# Varying a minibinder against ribosomal protein bS6

A loop tyrosine, flanked by an alanine and an arginine, marks the binding site on small ribosomal subunit protein bS6 from an Acidobacteriota bacterium. The site extends across the target's strands and onto a helix.

Target sequence: MRKYEVIFIVRPDTTEEDVGKLVAQMEGVVAGAGGKVEKVERMGRRRLAYRVARQREGFYVLFLIEGGGDTIKELERRLKVTDSVIKFLTVRIDEELERAAKHKERRAKQQAKKQRPKPAAPPPPSQPPAAVEASEPRP

Starting minibinder, 78 residues: SEEERRIIEELFKRRLLRLIMLFIQVEDPADADRLARLIEEGERLMEEGKEDPRAAEAAERLYRRIERELLEIIRRQQ

Predicted structure:
């Protein structure tokens, strides 16, 4: 069973009522394609991380979906043809894929560390100041 | 390989979603405009990084920096 997070952004001139109807419509699309929307988060009106069509704000909606790839393809197809949806992003989050990706990342970093007998990082190693900890105490 | 490419693309999508979820919490318009431009630059670098590993590494570093800045901004708003 695969899990996905789908975030989509709705035009800011859409009423709260119409956003709700759109959400219900998209839940129906997922169900009709054999999937299940496990969670819906309506995050309200927010600034856009993208400059799209003169819009500076939009309504963000997050779905947590359990289903197959066909379920996601059908949802994405519907989102693409819905004029009030400005953008969407789908992320597969099932544990198997995530675990494999982390494993490969760890191996790459381990191999890179073994090659750093010469500090390849410019001024190495001597460490950039530990920015994270320094930033916490700073006013 | 094709499988490695898919995994890398999914990792970047996950990171982008995380950045978006942090970004929507930014209240100051000037910070929001600046960070939106950085996110856009990161996506451009990631697209270039499909064929150039140095661009992919630059995108990775930029995304980590954006996340740190977002977390810092959000903390100061509280």
């Amino acid at each position: 069973m695969r899990k996905y997070e789908v975030i989509f952004i709705v035009r800011p001139d859409t009423t709260e009522e119409d956003v709700g109807k759109l959400v219900a419509q998209m839940e129906g699309v997922v169900a009709g394609a054999g999937g299940k929307v496990e969670k819906v988060e309506r995050m309200g009106r927010r600034r856009l991380a993208y400059r799209v069509a003169r819009q500076r704000e939009g309504f963000y909606v997050l779905f947590l979906i359990e289903g197959g790839g066909d379920t996601i393809k059908e949802l994405e197809r519907r989102l693409k043809v819905t004029d009030s949806v400005i953008k969407f992003l789908t992320v597969r989050i099932d544990e198997e894929l995530e675990r494999a990706a982390k494993h490969k990342e760890r191996r790459a970093k381990q191999q890179a560390k073994k090659q750093r007998p010469k500090p390849a990082a410019p001024p190495p190693p001597s460490q950039p100041p530990a920015a994270v900890e320094a930033s916490e105490p700073r006013p | 390989s094709e499988e490695e490419r898919r995994i890398i693309e999914e990792l970047f999508k996950r990171r982008l979603l995380r950045l978006i979820m942090l970004f929507i919490q930014v209240e100051d318009p000037a910070d929001a405009d600046r960070l939106a431009r950085l996110i856009e630059e990161g996506e451009r670098l990631m697209e270039e990084g499909k064929e150039d590993p140095r661009a992919a590494e630059a995108a990775e570093r930029l995304y980590r920096r954006i996340e740190r800045e977002l977390l810092e901004i959000i903390r100061r708003q509280q």

All structures and binding effects here are computed, and none is measured in a laboratory. Each trial makes substitutions in the template, the best design so far, and is compared with it. Residues belong to the binder unless labelled as the target's.

## Helix 1 and the tyrosine loop

Trial 1 makes L11V+I24S in helix 1, where L11 meets target A101 and I24 lies against target M43, R46 and Y60. Relative to the template, predicted binding deteriorates sharply. No reliable complex emerges. Both substitutions remove nonpolar surface, a plausible cause, but their effects cannot be separated.

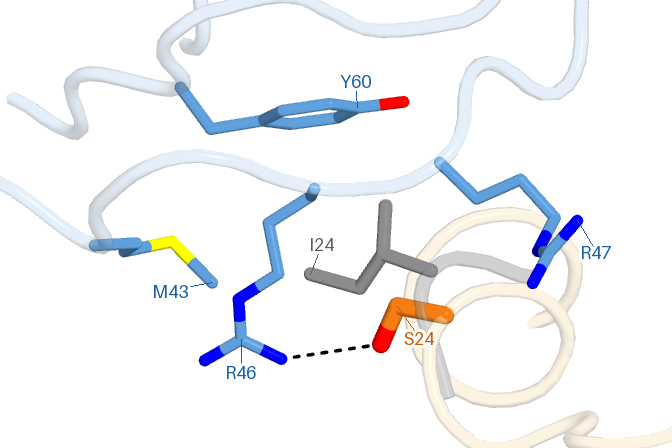
I24S beside target M43, R46, R47 and Y60, with the old side chain gray, the new one orange and target residues blue. Only one of the repeated predictions is pictured each time, with dashes for its possible hydrogen bonds; the text counts only contacts that most of the models share.

Trial 2 makes L16F+E40Y. L16 rests on target L89, while E40 in helix 2 has no steady partner. With both in place, predicted binding falls steeply. The binder's placement becomes uncertain, perhaps because one of the rings lacks room.

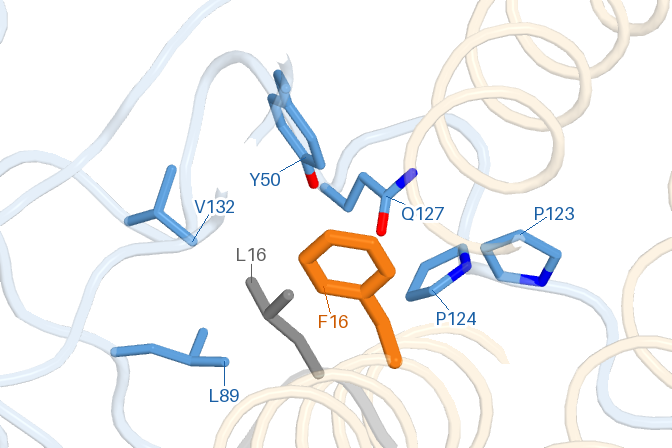
L16F with nearby target residues, including Y50 and L89.

Trial 3 makes R15H+R18Y+K50R. R15 forms a salt bridge with target E105, while R18 in helix 1 and K50 in helix 2 have no stable contacts. Binding-wise, the variant is predicted to be improved, and it becomes the template. None of the new side chains holds a steady contact, and the binder shifts, parting E4 from target K104 and I7 from target A101. These contacts do not explain the gain.

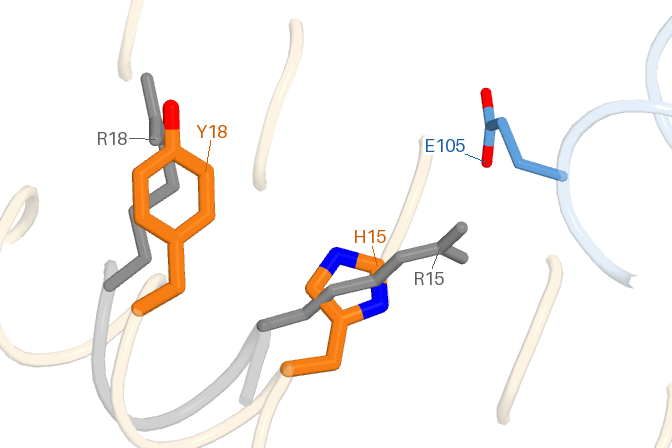
R15H and R18Y with target E105.

Trial 4 modifies the binder through E40N, at a position now resting on target Y50. Its predicted affinity holds about steady, and the template stays. N40 still meets the tyrosine in a shifted pose, suggesting that this contact needs no negative charge.

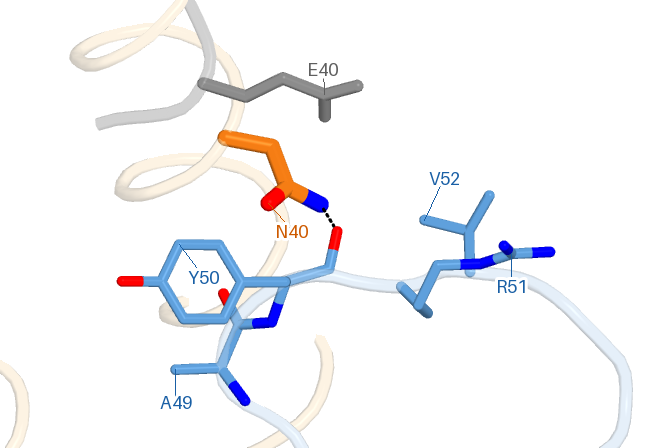
E40N beside target A49, Y50, R51 and V52.

## The target's strands and the adjoining loop

Trial 5 makes R14G+M21Y+I24F in helix 1. R14 touches target V91 and pairs with target E98, and M21 meets target M43. I24 contacts target M43, R46 and Y60, with a backbone hydrogen bond to that arginine. The predicted outcome is a large loss of affinity. No dependable pose is found. Glycine removes a charge and can loosen a helix, while two added rings may crowd the interface.

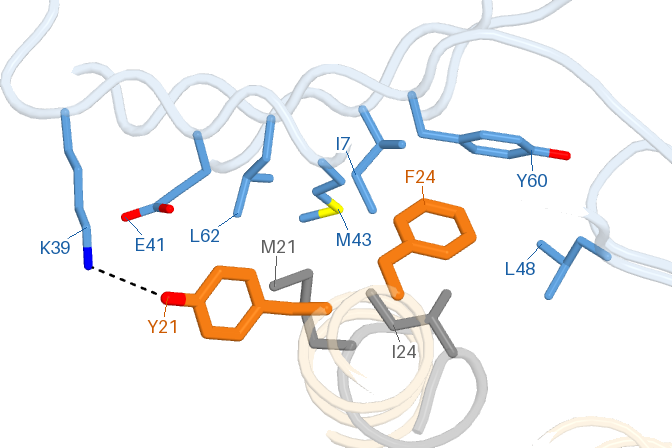
I24F and M21Y among target residues including I7, M43, L48 and Y60.

Trial 6 makes R37D, reversing a helix 2 charge that has no steady partner in this template. The computed verdict is a roughly equivalent binder, so R37 stays. D37 only grazes target R51, probably too lightly to matter.

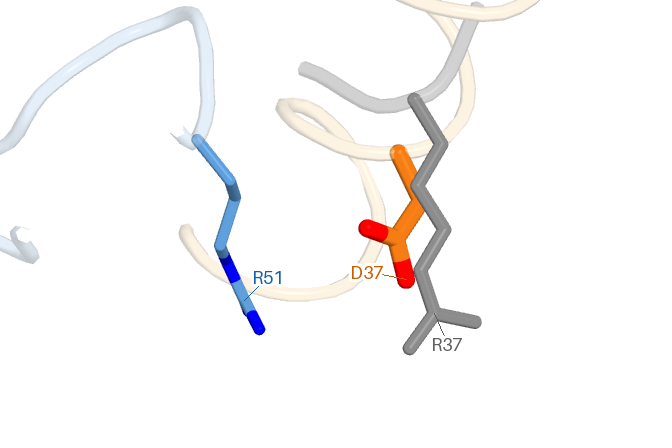
R37D near target R51.

Trial 7 makes F23D+A36F. F23 in helix 1 covers target R47, L48 and A49, and A36 in helix 2 meets the same alanine. Against the template, modelled binding deteriorates greatly. The complex cannot be placed with confidence. Aspartate is a poor substitute for a ring's broad nonpolar face, and F36 may be too large, so either could be responsible.

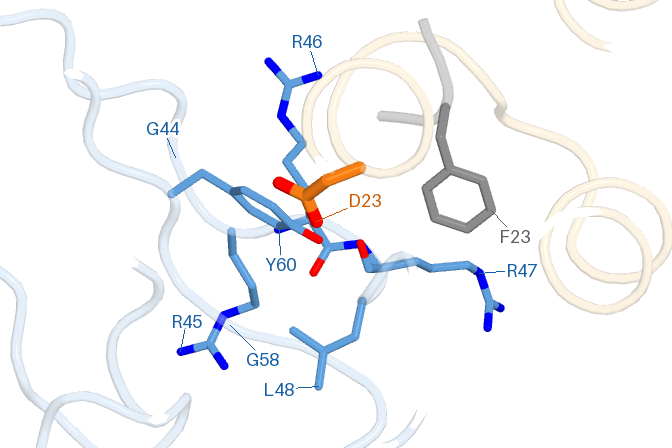
F23D laid onto the earlier design's pose, near target R46, R47, L48 and Y60.

Trial 8 makes K13G, removing a helix 1 side chain that lies on target L89. With K13G in place, predicted binding falls sharply. The binder shifts, and G13 merely brushes target L89 and V91. Lysine's long carbon chain probably supplies useful packing, and glycine may also destabilize the helix.

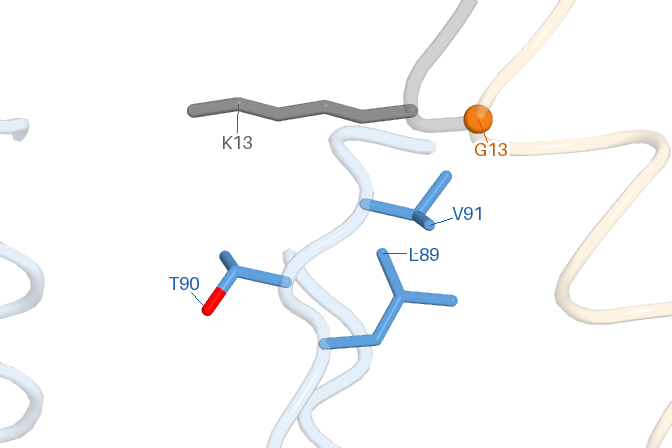
K13G opposite target L89, T90 and V91.

Trial 9 makes R14H+I20F+P29A. R14 engages target V91 and E98, I20 in helix 1 sits against target Y50 and Y60, and P29 in helix 2 touches target R47. In predicted binding, the variant is severely impaired. Without a trustworthy pose, a lost salt bridge or crowding at the two tyrosines can only be suspected.

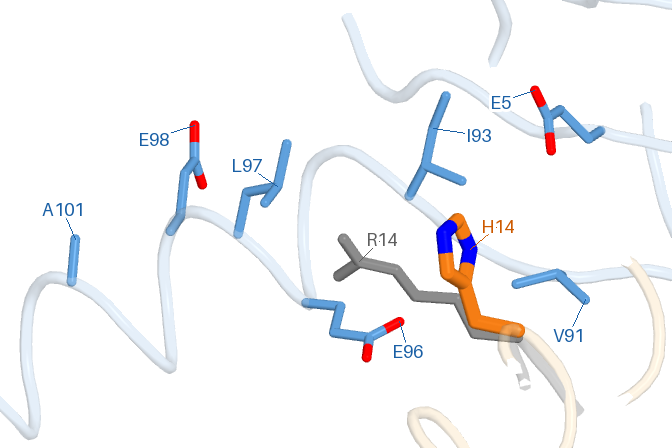
R14H with target residues including V91, L97 and E98.

Trial 10 changes the binder through A36F alone, enlarging the side chain that meets target A49. Its expected affinity falls steeply. F36 reaches target L48, A49, Y50, R51 and R56, and the pose shifts. The ring probably disturbs a close fit that alanine allows, so touching more residues need not help.

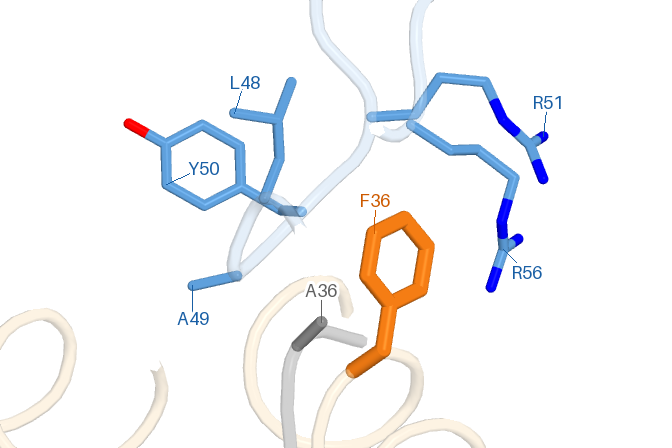
A36F against target L48, A49, Y50, R51 and R56.

## The rim of the interface

Trial 11 makes E9Y, at a helix 1 position without a steady target contact. The prediction is a gain of affinity, and Y9 joins the template. The tyrosine finds no lasting partner either, while I24 loses touch with target M43. An indirect effect of removing a charge is possible, but the contacts offer no explanation.

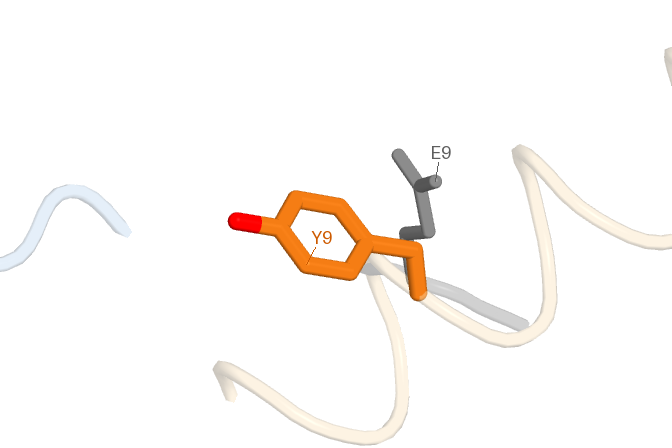
E9Y, with the old binder laid onto the new pose and no target residue close enough to draw.

Trial 12 repeats R37D, now with R37 lying against the like-charged target R51. The predicted verdict is an approximately equivalent binder, and the template is kept. D37 forms a salt bridge with target R51 as the pose shifts. Such a pair may yield little because both charges must give up some contact with water.

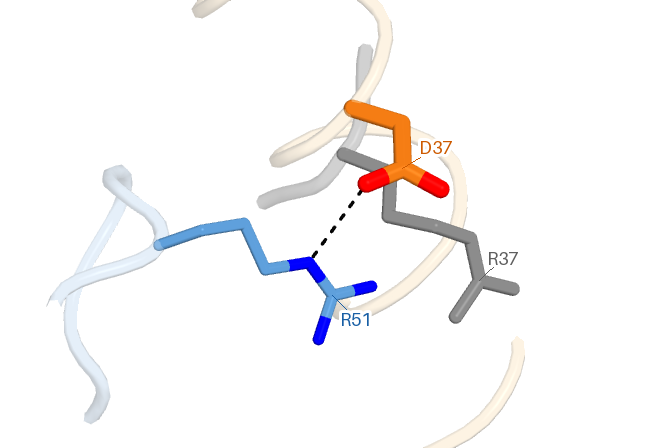
R37D beside target R51.

Trial 13 makes R14L+E60G. R14 contacts target V91 and E98, while E60 in helix 3 skims target P119 and A120. Relative to the template, computed binding deteriorates. In a shifted pose, L14 keeps target V91 but cannot form the salt bridge, and G60 has no stable partner. The lost charge pair is a likely contributor, though glycine in helix 3 may share the cost.

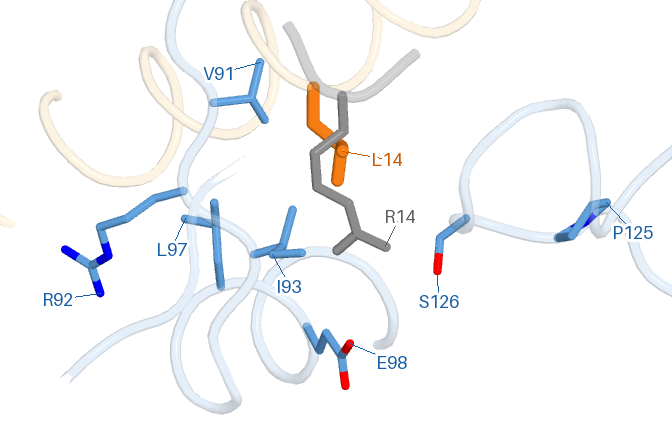
R14L near target V91, R92, L97 and E98.

Trial 14 makes H15Y, where H15 now leans on P122 in the target's proline-rich tail. With tyrosine in place, predicted binding falls. Y15 keeps the proline contact, but the binder moves and I20 parts from target Y60. The larger ring may therefore cost packing farther along the helix.

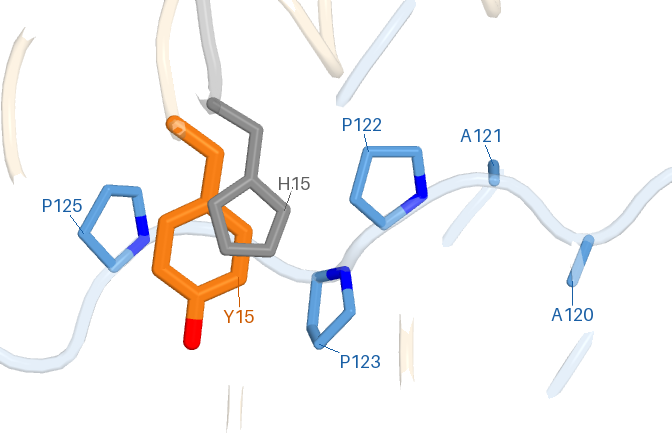
H15Y beside target A120, A121, P122, P123 and P125.

Trial 15 repeats E40N, with E40 now only brushing target R51. Binding-wise, the variant is predicted to be about unchanged, so E40 stays. N40 lies against target Y50 and R51 and hydrogen bonds to the latter's backbone. That bond may simply replace one made with water.

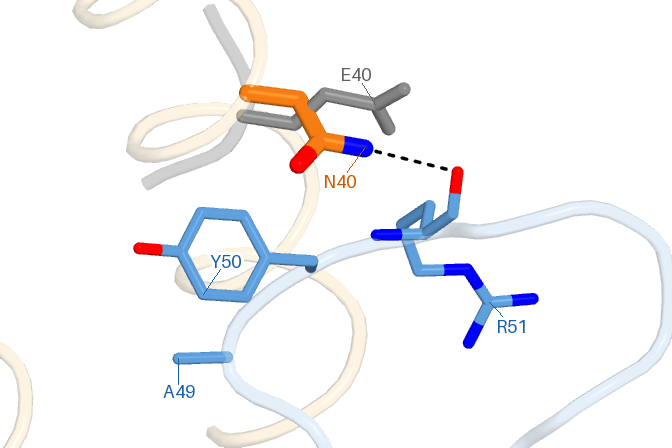
E40N with target A49, Y50 and R51.

## The target's helix and the loop's arginines

Trial 16 alters the binder through I7F+E43V. I7 in helix 1 touches target L97, while E43 in helix 2 rests on target Y50 and forms a salt bridge with target K87. Modelled affinity drops sharply. F7 spreads over target L97, A100, A101 and K104, and V43 keeps the tyrosine but loses the bridge. The loop contacts rearrange, with I20 trading target Y50 for A49, and P29 and A36 losing their partners. Either added bulk or lost charge could drive this shift.

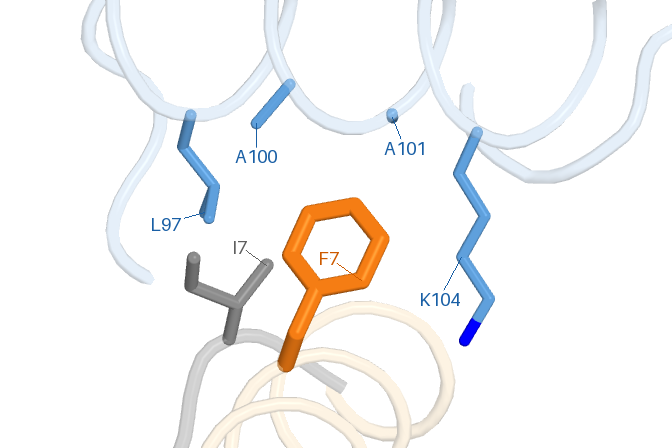
I7F against target L97, A100, A101 and K104.

Trial 17 makes F12G+R37D. F12 in helix 1 has no steady contact, and R37 lies against target R51. The predicted outcome is a gain of affinity, and both substitutions enter the template. D37 pairs with target R51, G12 has no stable partner, and P29 leaves target R47 as the pose shifts. Since R37D alone changes little on the same template, F12G appears to matter, alone or in combination, although its contacts do not show why.

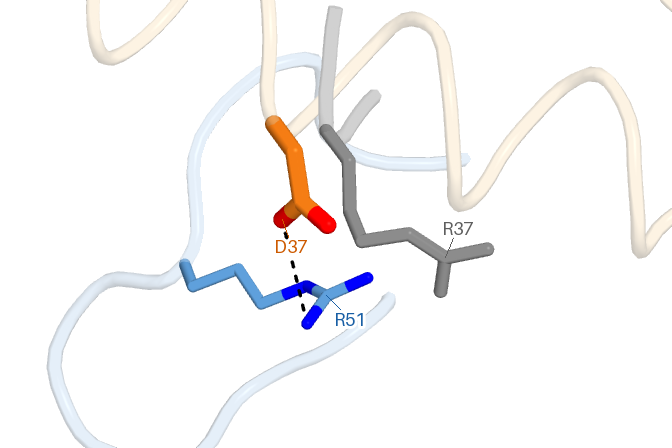
R37D facing target R51.

Trial 18 makes I24Q+A32R+D33A. I24 meets target R46 and Y60. In helix 2, A32 touches target R47, and D33 forms salt bridges with target R51 and R56, plus a backbone hydrogen bond to the former. The computed verdict is an impaired binder. Q24 meets target M43 and Y60, and R32 pairs with target E57, but A33 holds nothing steadily and F23 slips off target R47 and L48. The new bridge probably cannot repay those losses.

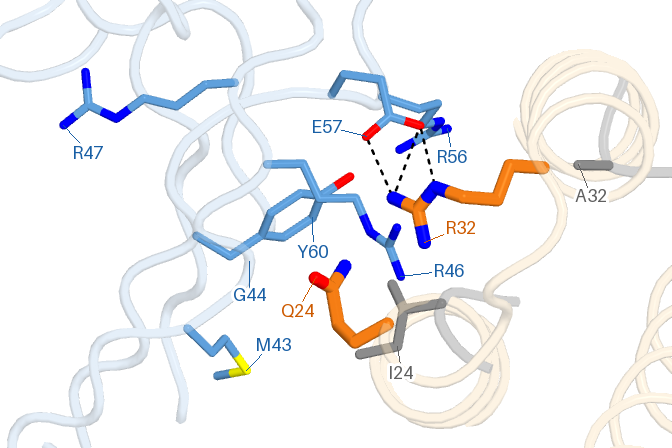
I24Q and A32R among target residues including M43, R46, R47, E57 and Y60.

Trial 19 makes E10W+R14K+D37Q. E10 in helix 1 lies on target R92 and L97, R14 engages target V91 and E98, and D37 pairs with target R51. Compared with the template, predicted binding deteriorates severely. W10 touches target L97 and E98 and hydrogen bonds to the backbone of target R92. K14 keeps both of arginine's contacts, and Q37 only grazes target R51. The binder shifts and L11 leaves target L97, so tryptophan's bulk is one suspect, though no substitution is isolated.

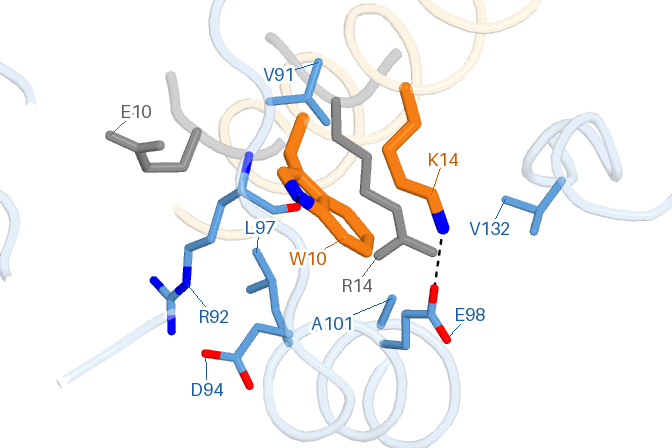
R14K and E10W near target V91, R92, L97 and E98.

## The whole interface

The best design is the trial 17 variant, carrying E9Y+F12G+R15H+R18Y+R37D+K50R. It is predicted to bind far better than the start.

Final sequence: SEEERRIIYELGKRHLLYLIMLFIQVEDPADADRLADLIEEGERLMEEGREDPRAAEAAERLYRRIERELLEIIRRQQ

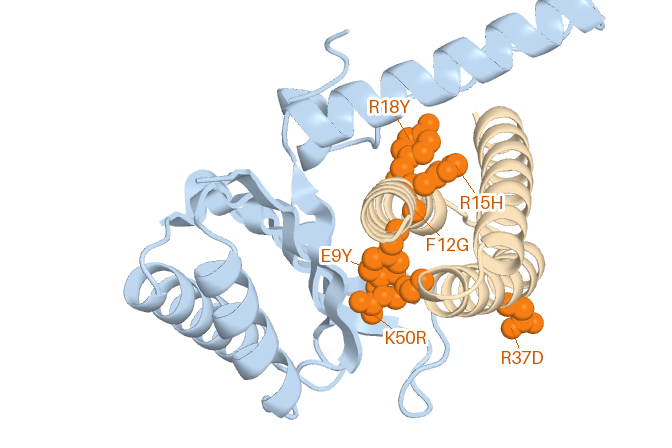
The final complex, with the target pale blue, the binder pale orange and side chains that differ from the start as orange spheres.

The predictions favor a nonpolar stripe along helix 1. L11 meets the target's helix, while L16, L17, I20, M21, F23 and I24 cover its strands and tyrosine loop. Variants that alter this stripe all fare worse, though always with several substitutions at once. The clearest single-position evidence supports a long side chain such as lysine over glycine at 13, against target L89, and a small one at 36, against target A49.

Around the stripe, the favored design pairs R14 with target E98, D33 with target R51 and R56, and E43 with target K87. Position 37 accepts arginine or aspartate, and position 40 glutamate or asparagine. Each predicted gain involves peripheral positions and leaves the central side chains intact. The predictions argue against stripping those side chains down or putting aromatic rings into close-fitting positions, even when the rings add contacts.